# Mutating a nanobody against liver fatty acid-binding protein

The target was liver fatty acid-binding protein.

Target sequence: MAFSGKYELVSQENFESFMKAIGLPDELVQKGKDAKSVTEYVQDGNHFVVTSTTGAKVLRNEYTVGEEAEIETLSGEKVKTVVHLDGNKLTVNLKAVVSVTELDGDTLTNTFTLNDIVFKRVLKRV

Starting nanobody, numbered sequentially along the chain: QVQLVESGGGLVQAGGSLRLSCAASGRGASLYLMGWYRQAPGKQRELVAAILGQGSTYYGDFVKGRFTISRGNAKNTVYLQMNSLSVEDTAVYYCAAWRSAFLADEDYDPDDYYYWGQGTQVTVSS

Computed backbone of the complex, before any changes:
């Protein structure tokens, strides 16, 4: 509902620092830093299907807010966790990483925090 | 701790094929991001191939479709199928494994979560 739609990545901050900090080799980080990315949300009440396409790679997660789900991370690991929704803000803990996604009008802001590294993605509804 | 054991190196004629294996042992080894590096005498170590947790692969540009990385069913073994070998592929090949922040519980330290094998020699004769 509120989140439903397609969002195109328009900017990001600290991509390289974050990807290295989560353990990806430099070569993979360089390949991904300029990749085109589109994220689609399909929301039905508290149920979400989120599909991110970055180049040829597709990351799809399905969850119900407040219920335990298996979330696949940016590096391909699967983590059992609970997604929380407060207003237009989704929050989920992925072990040492905290993910916050906030919708404000047509702007979706996705933030991954690991220690003092804040990786921020800004996406626009298309 | 995780230990990596390479096998399958040896002498092969140009145009030939070779399959390298790397077995990871230790707790949680099946969850690691894994890959292969190589180092020829007098050259810097370079990434040959990597395979992520969900099966996504990366290859160095010099591979040009000749090598294939794959992961065994238990996910603690990776293989490198090397076809159409040339003298330029002569090197010591190292298995590498990385454990990402998404798999770490409390007290994540990236310096504690990457590992290297001792290497296996590949020699391509003309």
């Amino acid at each position: 509902m509120a989140f439903s739609g397609k969002y195109e990545l328009v900017s990001q901050e600290n991509f390289e620092s974050f990807m290295k900090a989560i353990g990806l080799p430099d070569e993979l980080v360089q390949k991904g830093k300029d990749a085109k990315s589109v994220t689609e949300y399909v929301q039905d009440g508290n149920h979400f299907v989120v599909t991110s396409t970055t180049g040829a790679k597709v990351l799809r997660n399905e969850y119900t807010v407040g219920e335990e789900a298996e979330i696949e991370t940016l590096s391909g690991e699967k983590v059992k966790t609970v997604v929380h929704l407060d207003g237009n803000k989704l929050t989920v803990n992925l072990k040492a990483v905290v993910s916050v996604t906030e919708l404000d009008g047509d702007t979706l802001t996705n933030t991954f925090t690991l220690n003092d590294i804040v990786f921020k993605r800004v996406l626009k509804r298309v | 701790q995780v230990q990596l054991v390479e096998s399958g190196g040896g002498l092969v004629q140009a145009g030939g094929s070779l399959r390298l294996s790397c077995a990871a042992s230790g707790r949680g080894a099946s969850l690691y991001l894994m890959g292969w590096y190589r180092q020829a005498p007098g050259k810097q170590r370079e990434l040959v191939a990597a395979i992520l947790g969900q099966g996504s692969t990366y290859y160095g540009d010099f591979v040009k479709g000749r090598f294939t990385i794959s992961r065994g069913n238990a996910k603690n073994t990776v293989y490198l199928q090397m076809n159409s070998l040339s003298v330029e592929d002569t090197a010591v090949y190292y298995c590498a494994a990385w454990r990402s922040a998404f798999l770490a519980d409390e007290d994540y330290d990236p310096d504690d979560y990457y590992y290297w094998g001792q290497g296996t020699q590949v020699t391509v004769s003309s």

All structures and outcomes here were computed predictions, and none was confirmed by experiment.

## Design 1: L33T/Q54H/P110D

With L33T/Q54H/P110D, the nanobody was predicted to bind more strongly than the starting design, and it became the parent. In CDR1, L33 had only grazed the target, whereas threonine hydrogen-bonded to the backbone of target G23 and rested against P25 in the same loop. In CDR2, Q54 had lain against target E72 and G76; histidine kept G76 and added a hydrogen bond to target K57. CDR3 position 110 made little contact as either residue. The new hydrogen bonds plausibly helped, but this design could not separate the three mutations.

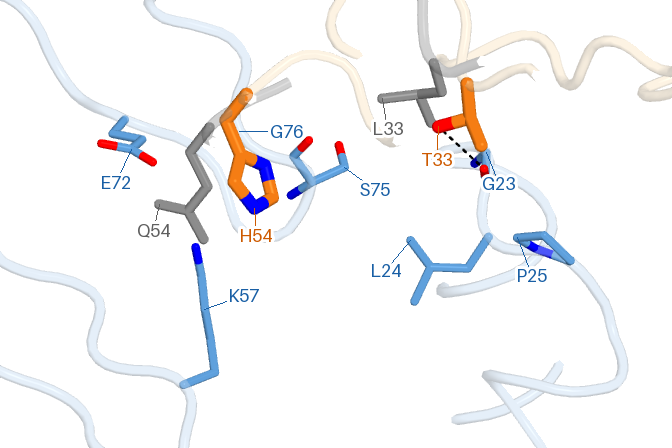
Q54H and L33T near target G23, P25, K57 and G76, with old side chains gray, new ones orange and target residues blue. Only one of the repeated predictions is pictured each time, with dashes for its possible hydrogen bonds; the text follows the consensus of the predictions, so the two can differ.

## Design 2: W98K/A101F

Predicted binding after W98K/A101F was far worse than the parent's. In CDR3, W98 had covered target G23 and P25, while A101 sat against target L114 and made a backbone hydrogen bond with A21. The mutant could not be placed reliably. Losing the flat indole or crowding the alanine's close approach could each have been responsible.

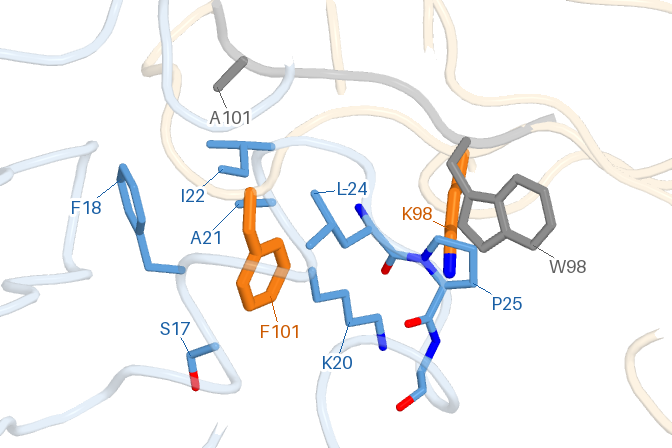
W98K and A101F overlaid on the parent's pose, near target A21, I22 and P25.

## Design 3: Y32S

Y32S brought a large predicted improvement over the parent and was carried forward. This CDR1 tyrosine had made no consistent contact, but serine hydrogen-bonded to E77 on a target strand. The shorter side chain probably put its hydroxyl where the carboxylate could accept it, a geometry the long, rigid tyrosine had not offered.

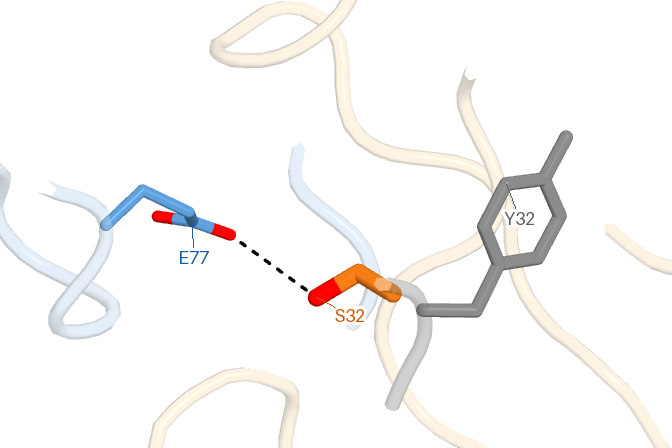
Y32S beside target E77.

## Design 4: S100R

Modeling suggested that S100R cost the nanobody much of its affinity. In the parent's CDR3, S100 nestled against target I22 and hydrogen-bonded to both its backbone and target E77. Arginine might seem a natural partner for that glutamate, but no trustworthy complex emerged. Most likely the site had room only for a small side chain.

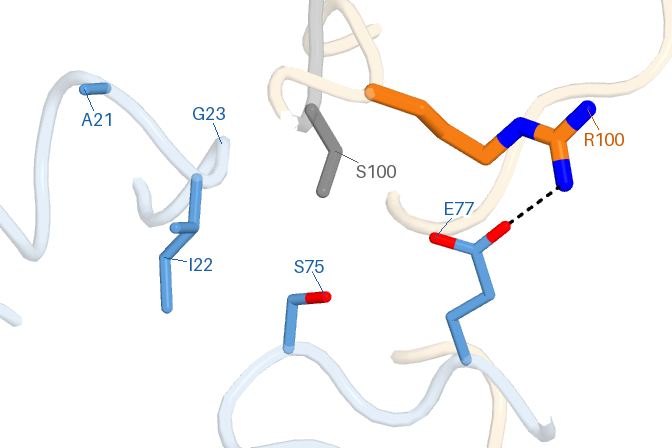
S100R among target I22, G23, S75 and E77.

## Design 5: R99D/Y108A

The R99D/Y108A mutant was predicted to bind far more weakly than the parent. Both residues lay in CDR3, where R99 had made a main-chain hydrogen bond with target G23, and Y108 had bonded to the backbone of target A21 while leaning on L114. Alanine removed both ring and hydroxyl, and aspartate reversed a charge. With the mutant's placement uncertain, neither could be singled out.

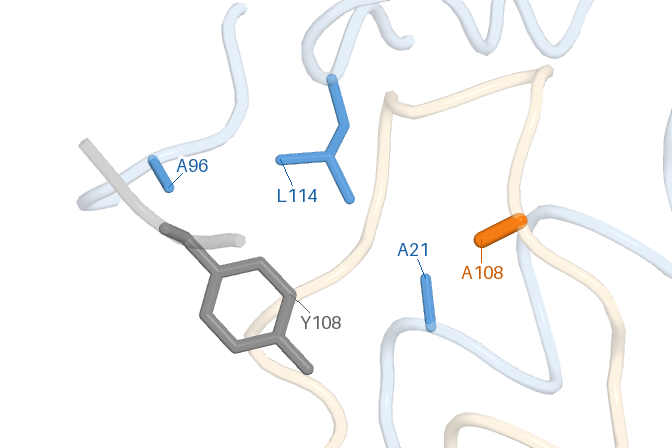
Y108A overlaid on the parent's pose, near target A21, A96 and L114.

## Design 6: A50S/Y58V/Y113D

Computed binding after A50S/Y58V/Y113D fell far below the parent's. In CDR2, A50 had just brushed target P25, while Y58 lay against the target's helical L28 and K31. Y113 in CDR3 had covered target K20 and A21. There was no dependable pose to inspect, but stripping aromatic rings from the helical surface seemed a likely cause.

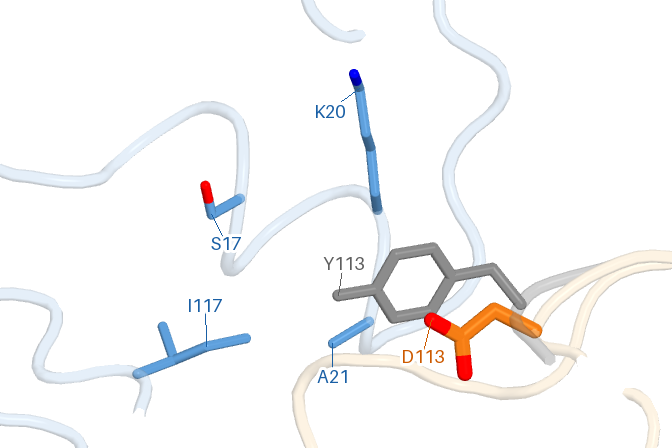
Y113D overlaid on the parent's pose, near target S17, K20, A21 and I117.

## Design 7: H54F/W98M/R99F

H54F/W98M/R99F made predicted binding deteriorate sharply against the parent. F54 still touched target S75 and G76 but could not make histidine's hydrogen bond to the S75 backbone. M98 reached target G23 but no longer P25, and F99 lost the main-chain bond to G23. Framework Y37 also came away from target E27. Hydrophobic side chains apparently did not make up for the lost fit, though the cost of each mutation remained unresolved.

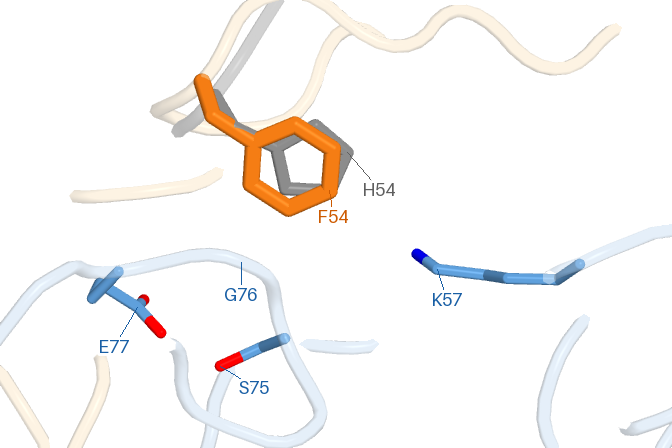
H54F beside target K57, S75, G76 and E77.

## Design 8: S100M

Modeling indicated a large loss of affinity with S100M. Methionine had no hydroxyl to replace serine's bonds to target I22 and E77, and the nanobody found no convincing pose. Since a neutral long side chain fared as badly as arginine, size or lost hydrogen bonding seemed a better explanation than charge.

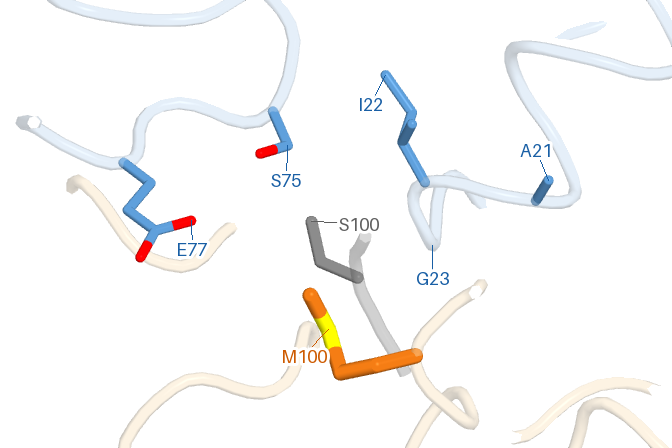
S100M among target I22, G23, S75 and E77.

## Design 9: H54S/Y113E

The H54S/Y113E mutant was expected to bind about as strongly as the parent, which was retained. S54 gave up the hydrogen bond to target S75, and E113 only skimmed target K20, where tyrosine had covered K20 and A21. Elsewhere, binder Y108 lost its bond to target A21, while binder F102 gained contact with target F112. Either that gain compensated, or the lost contacts had contributed little.

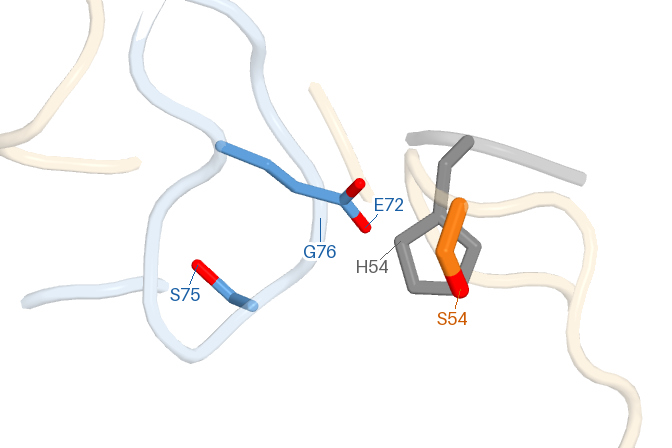
H54S beside target E72, S75 and G76.

## Design 10: W98I

Predicted binding after W98I was worse than the parent's. Isoleucine still touched target G23 and P25, so the visible changes lay around it. Binder R99 lost its backbone bond to G23, and binder Y37 lost its hydrogen bond and packing with target E27, which binder Y58 now touched. The broad indole may have held the neighboring contacts in register.

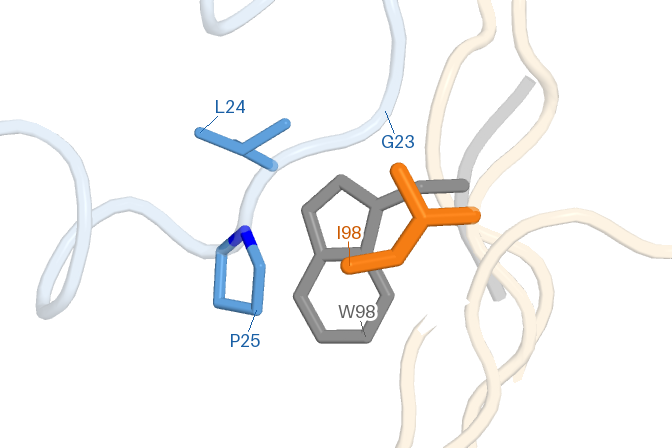
W98I against target G23, L24 and P25.

## Design 11: T33F/L103G/D110E

T33F/L103G/D110E caused a steep drop in computed binding relative to the parent. Phenylalanine lacked the hydroxyl of T33, which had bonded to target G23, and glycine removed the CDR3 leucine that had rested on target E77. D110 had been only loosely near target N115 and I117. No reliable complex was obtained, so suspicion of the first two mutations remained an inference.

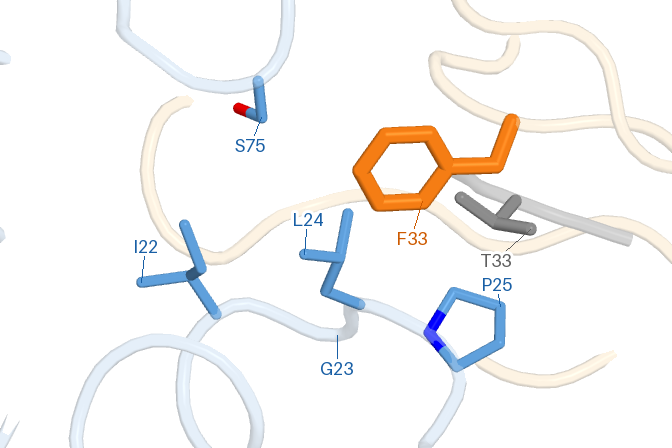
T33F near target G23, L24, P25 and S75.

## Design 12: F102N

Modeling suggested that the nanobody lost affinity with F102N. This CDR3 phenylalanine had occupied a largely hydrophobic pocket between the target's helical F18 and I22 and its strand residues T73, L94 and V97. Asparagine hydrogen-bonded to target E77 and the backbone of L94, A96 and V97, but kept only the V97 packing. Binder S32, R99 and Y108 also lost hydrogen bonds. The new polar contacts apparently could not replace a buried ring.

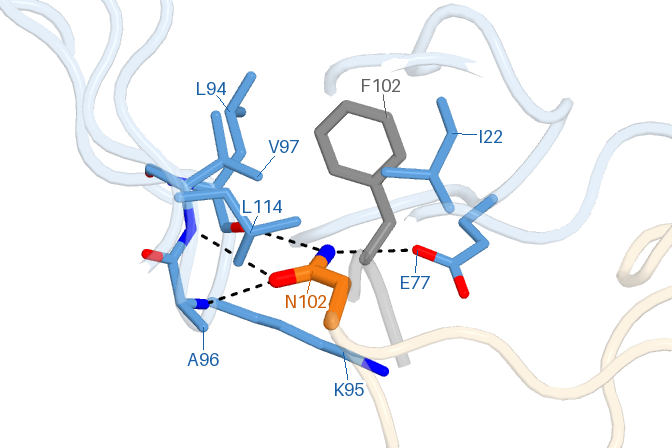
F102N among target I22, E77, L94, A96 and V97.

## Design 13: G28T/H54D

The G28T/H54D mutant was predicted to bind more strongly than the parent and replaced it. D54 stayed against target G76 and exchanged histidine's bond to the S75 backbone for a salt bridge with target K57. Nearby, binder L52 gained contact with target L28. CDR1 position 28 had no lasting contact before or after, making the charge pair the likelier contributor, although an indirect effect of G28T could not be excluded.

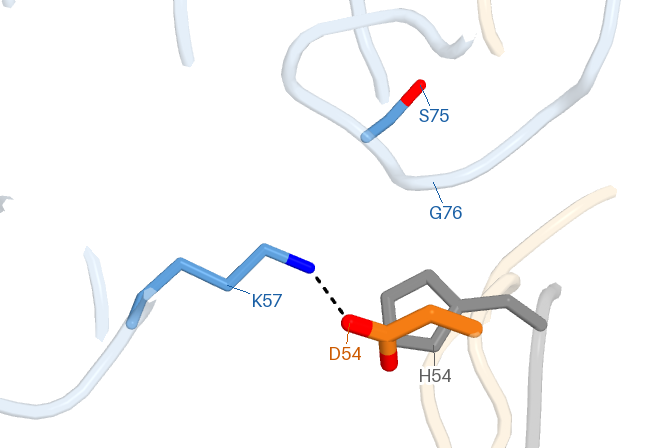
H54D beside target K57, S75 and G76.

## Design 14: F102N/L103F/Y113R

Modeled binding after F102N/L103F/Y113R was worse than the new parent's. F103 extended leucine's contact with target E77 to V79 and K95. R113 gave up tyrosine's packing on target A21 but bonded to the backbone of K20 and L24 and formed a salt bridge with D26. However, N102 again surrendered most of the pocket packing, and binder T33 and R99 lost their bonds to target G23. The additions at the rim seemed unable to offset losses at the center.

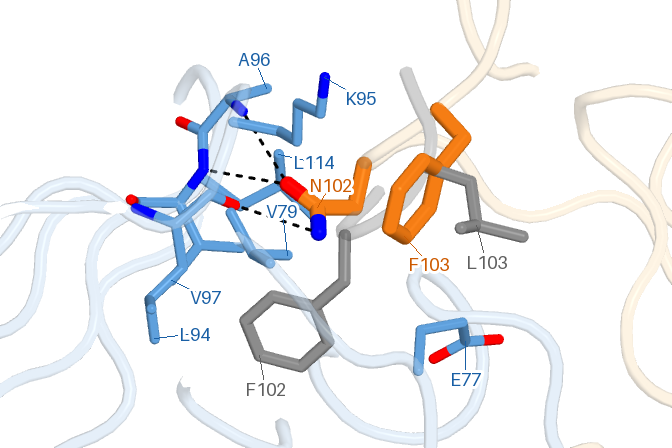
F102N and L103F near target E77, V79, L94, K95 and V97.

## Design 15: E106D

With E106D, predicted binding held roughly steady, and the parent was kept. Either acid at this CDR3 position made only glancing contact with target A96, so shortening the side chain presumably had little to disturb.

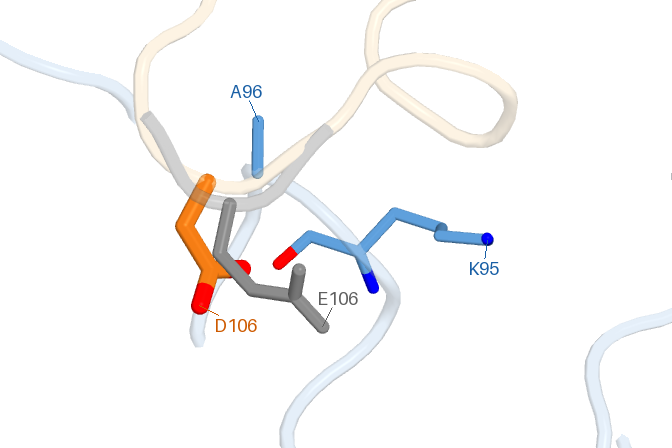
E106D near target K95 and A96.

## Design 16: T33L

Modeling pointed to a large loss of affinity with T33L, which restored the starting residue. Leucine still lay against target P25 but lost the hydrogen bond to G23. Binder R99 and S100 also lost their bonds to the backbone of target G23 and I22, despite new packing by S100 on E77 and A101 on I22. This reversion isolated a mutation from Design 1 and suggested that threonine helped seat CDR3 as well as making its own contact.

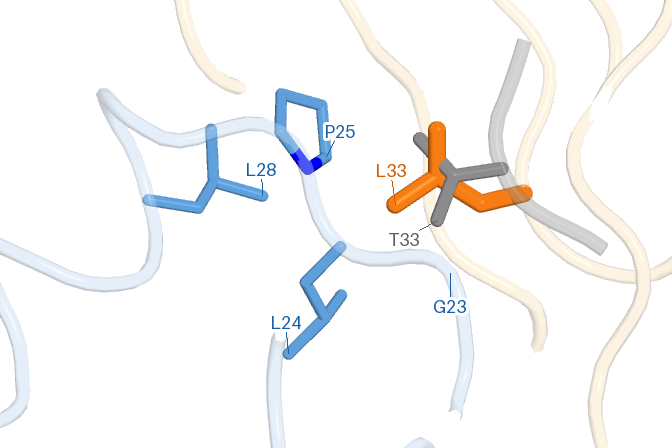
T33L beside target G23, L24, P25 and L28.

## The final design and what the predictions favored

Design 13 was the best overall, with a confidently modeled interface and far better predicted binding than the start. It carried G28T/Y32S/L33T/Q54D/P110D.

Final sequence: QVQLVESGGGLVQAGGSLRLSCAASGRTASLSTMGWYRQAPGKQRELVAAILGDGSTYYGDFVKGRFTISRGNAKNTVYLQMNSLSVEDTAVYYCAAWRSAFLADEDYDDDDYYYWGQGTQVTVSS

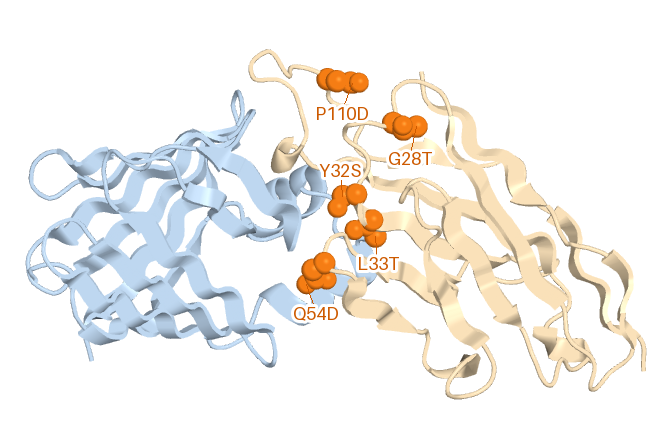
The final complex, with the target pale blue, the binder pale orange and side chains that differ from the start as orange spheres.

The predictions favored a binder that hydrogen-bonded to the target's exposed backbone from A21 to G23. That called for small hydroxyl side chains at binder T33 and S100, with the main chain of R99 and A101 close alongside. Aromatic residues were preferred at W98, over target G23 and P25, and at F102, in the hydrophobic pocket. Around this core, serine at 32 suited target E77, and aspartate at 54 probably suited target K57. Binder Y58, L103 and Y108 looked worth keeping, though they were changed only in combinations, while positions 106 and 113 showed some tolerance.

The changes to avoid, on these predictions, were bulky residues at 32, 33 or 100, loss of the rings at 98 or 102, and extra peripheral contacts that came at the expense of the central backbone hydrogen bonds.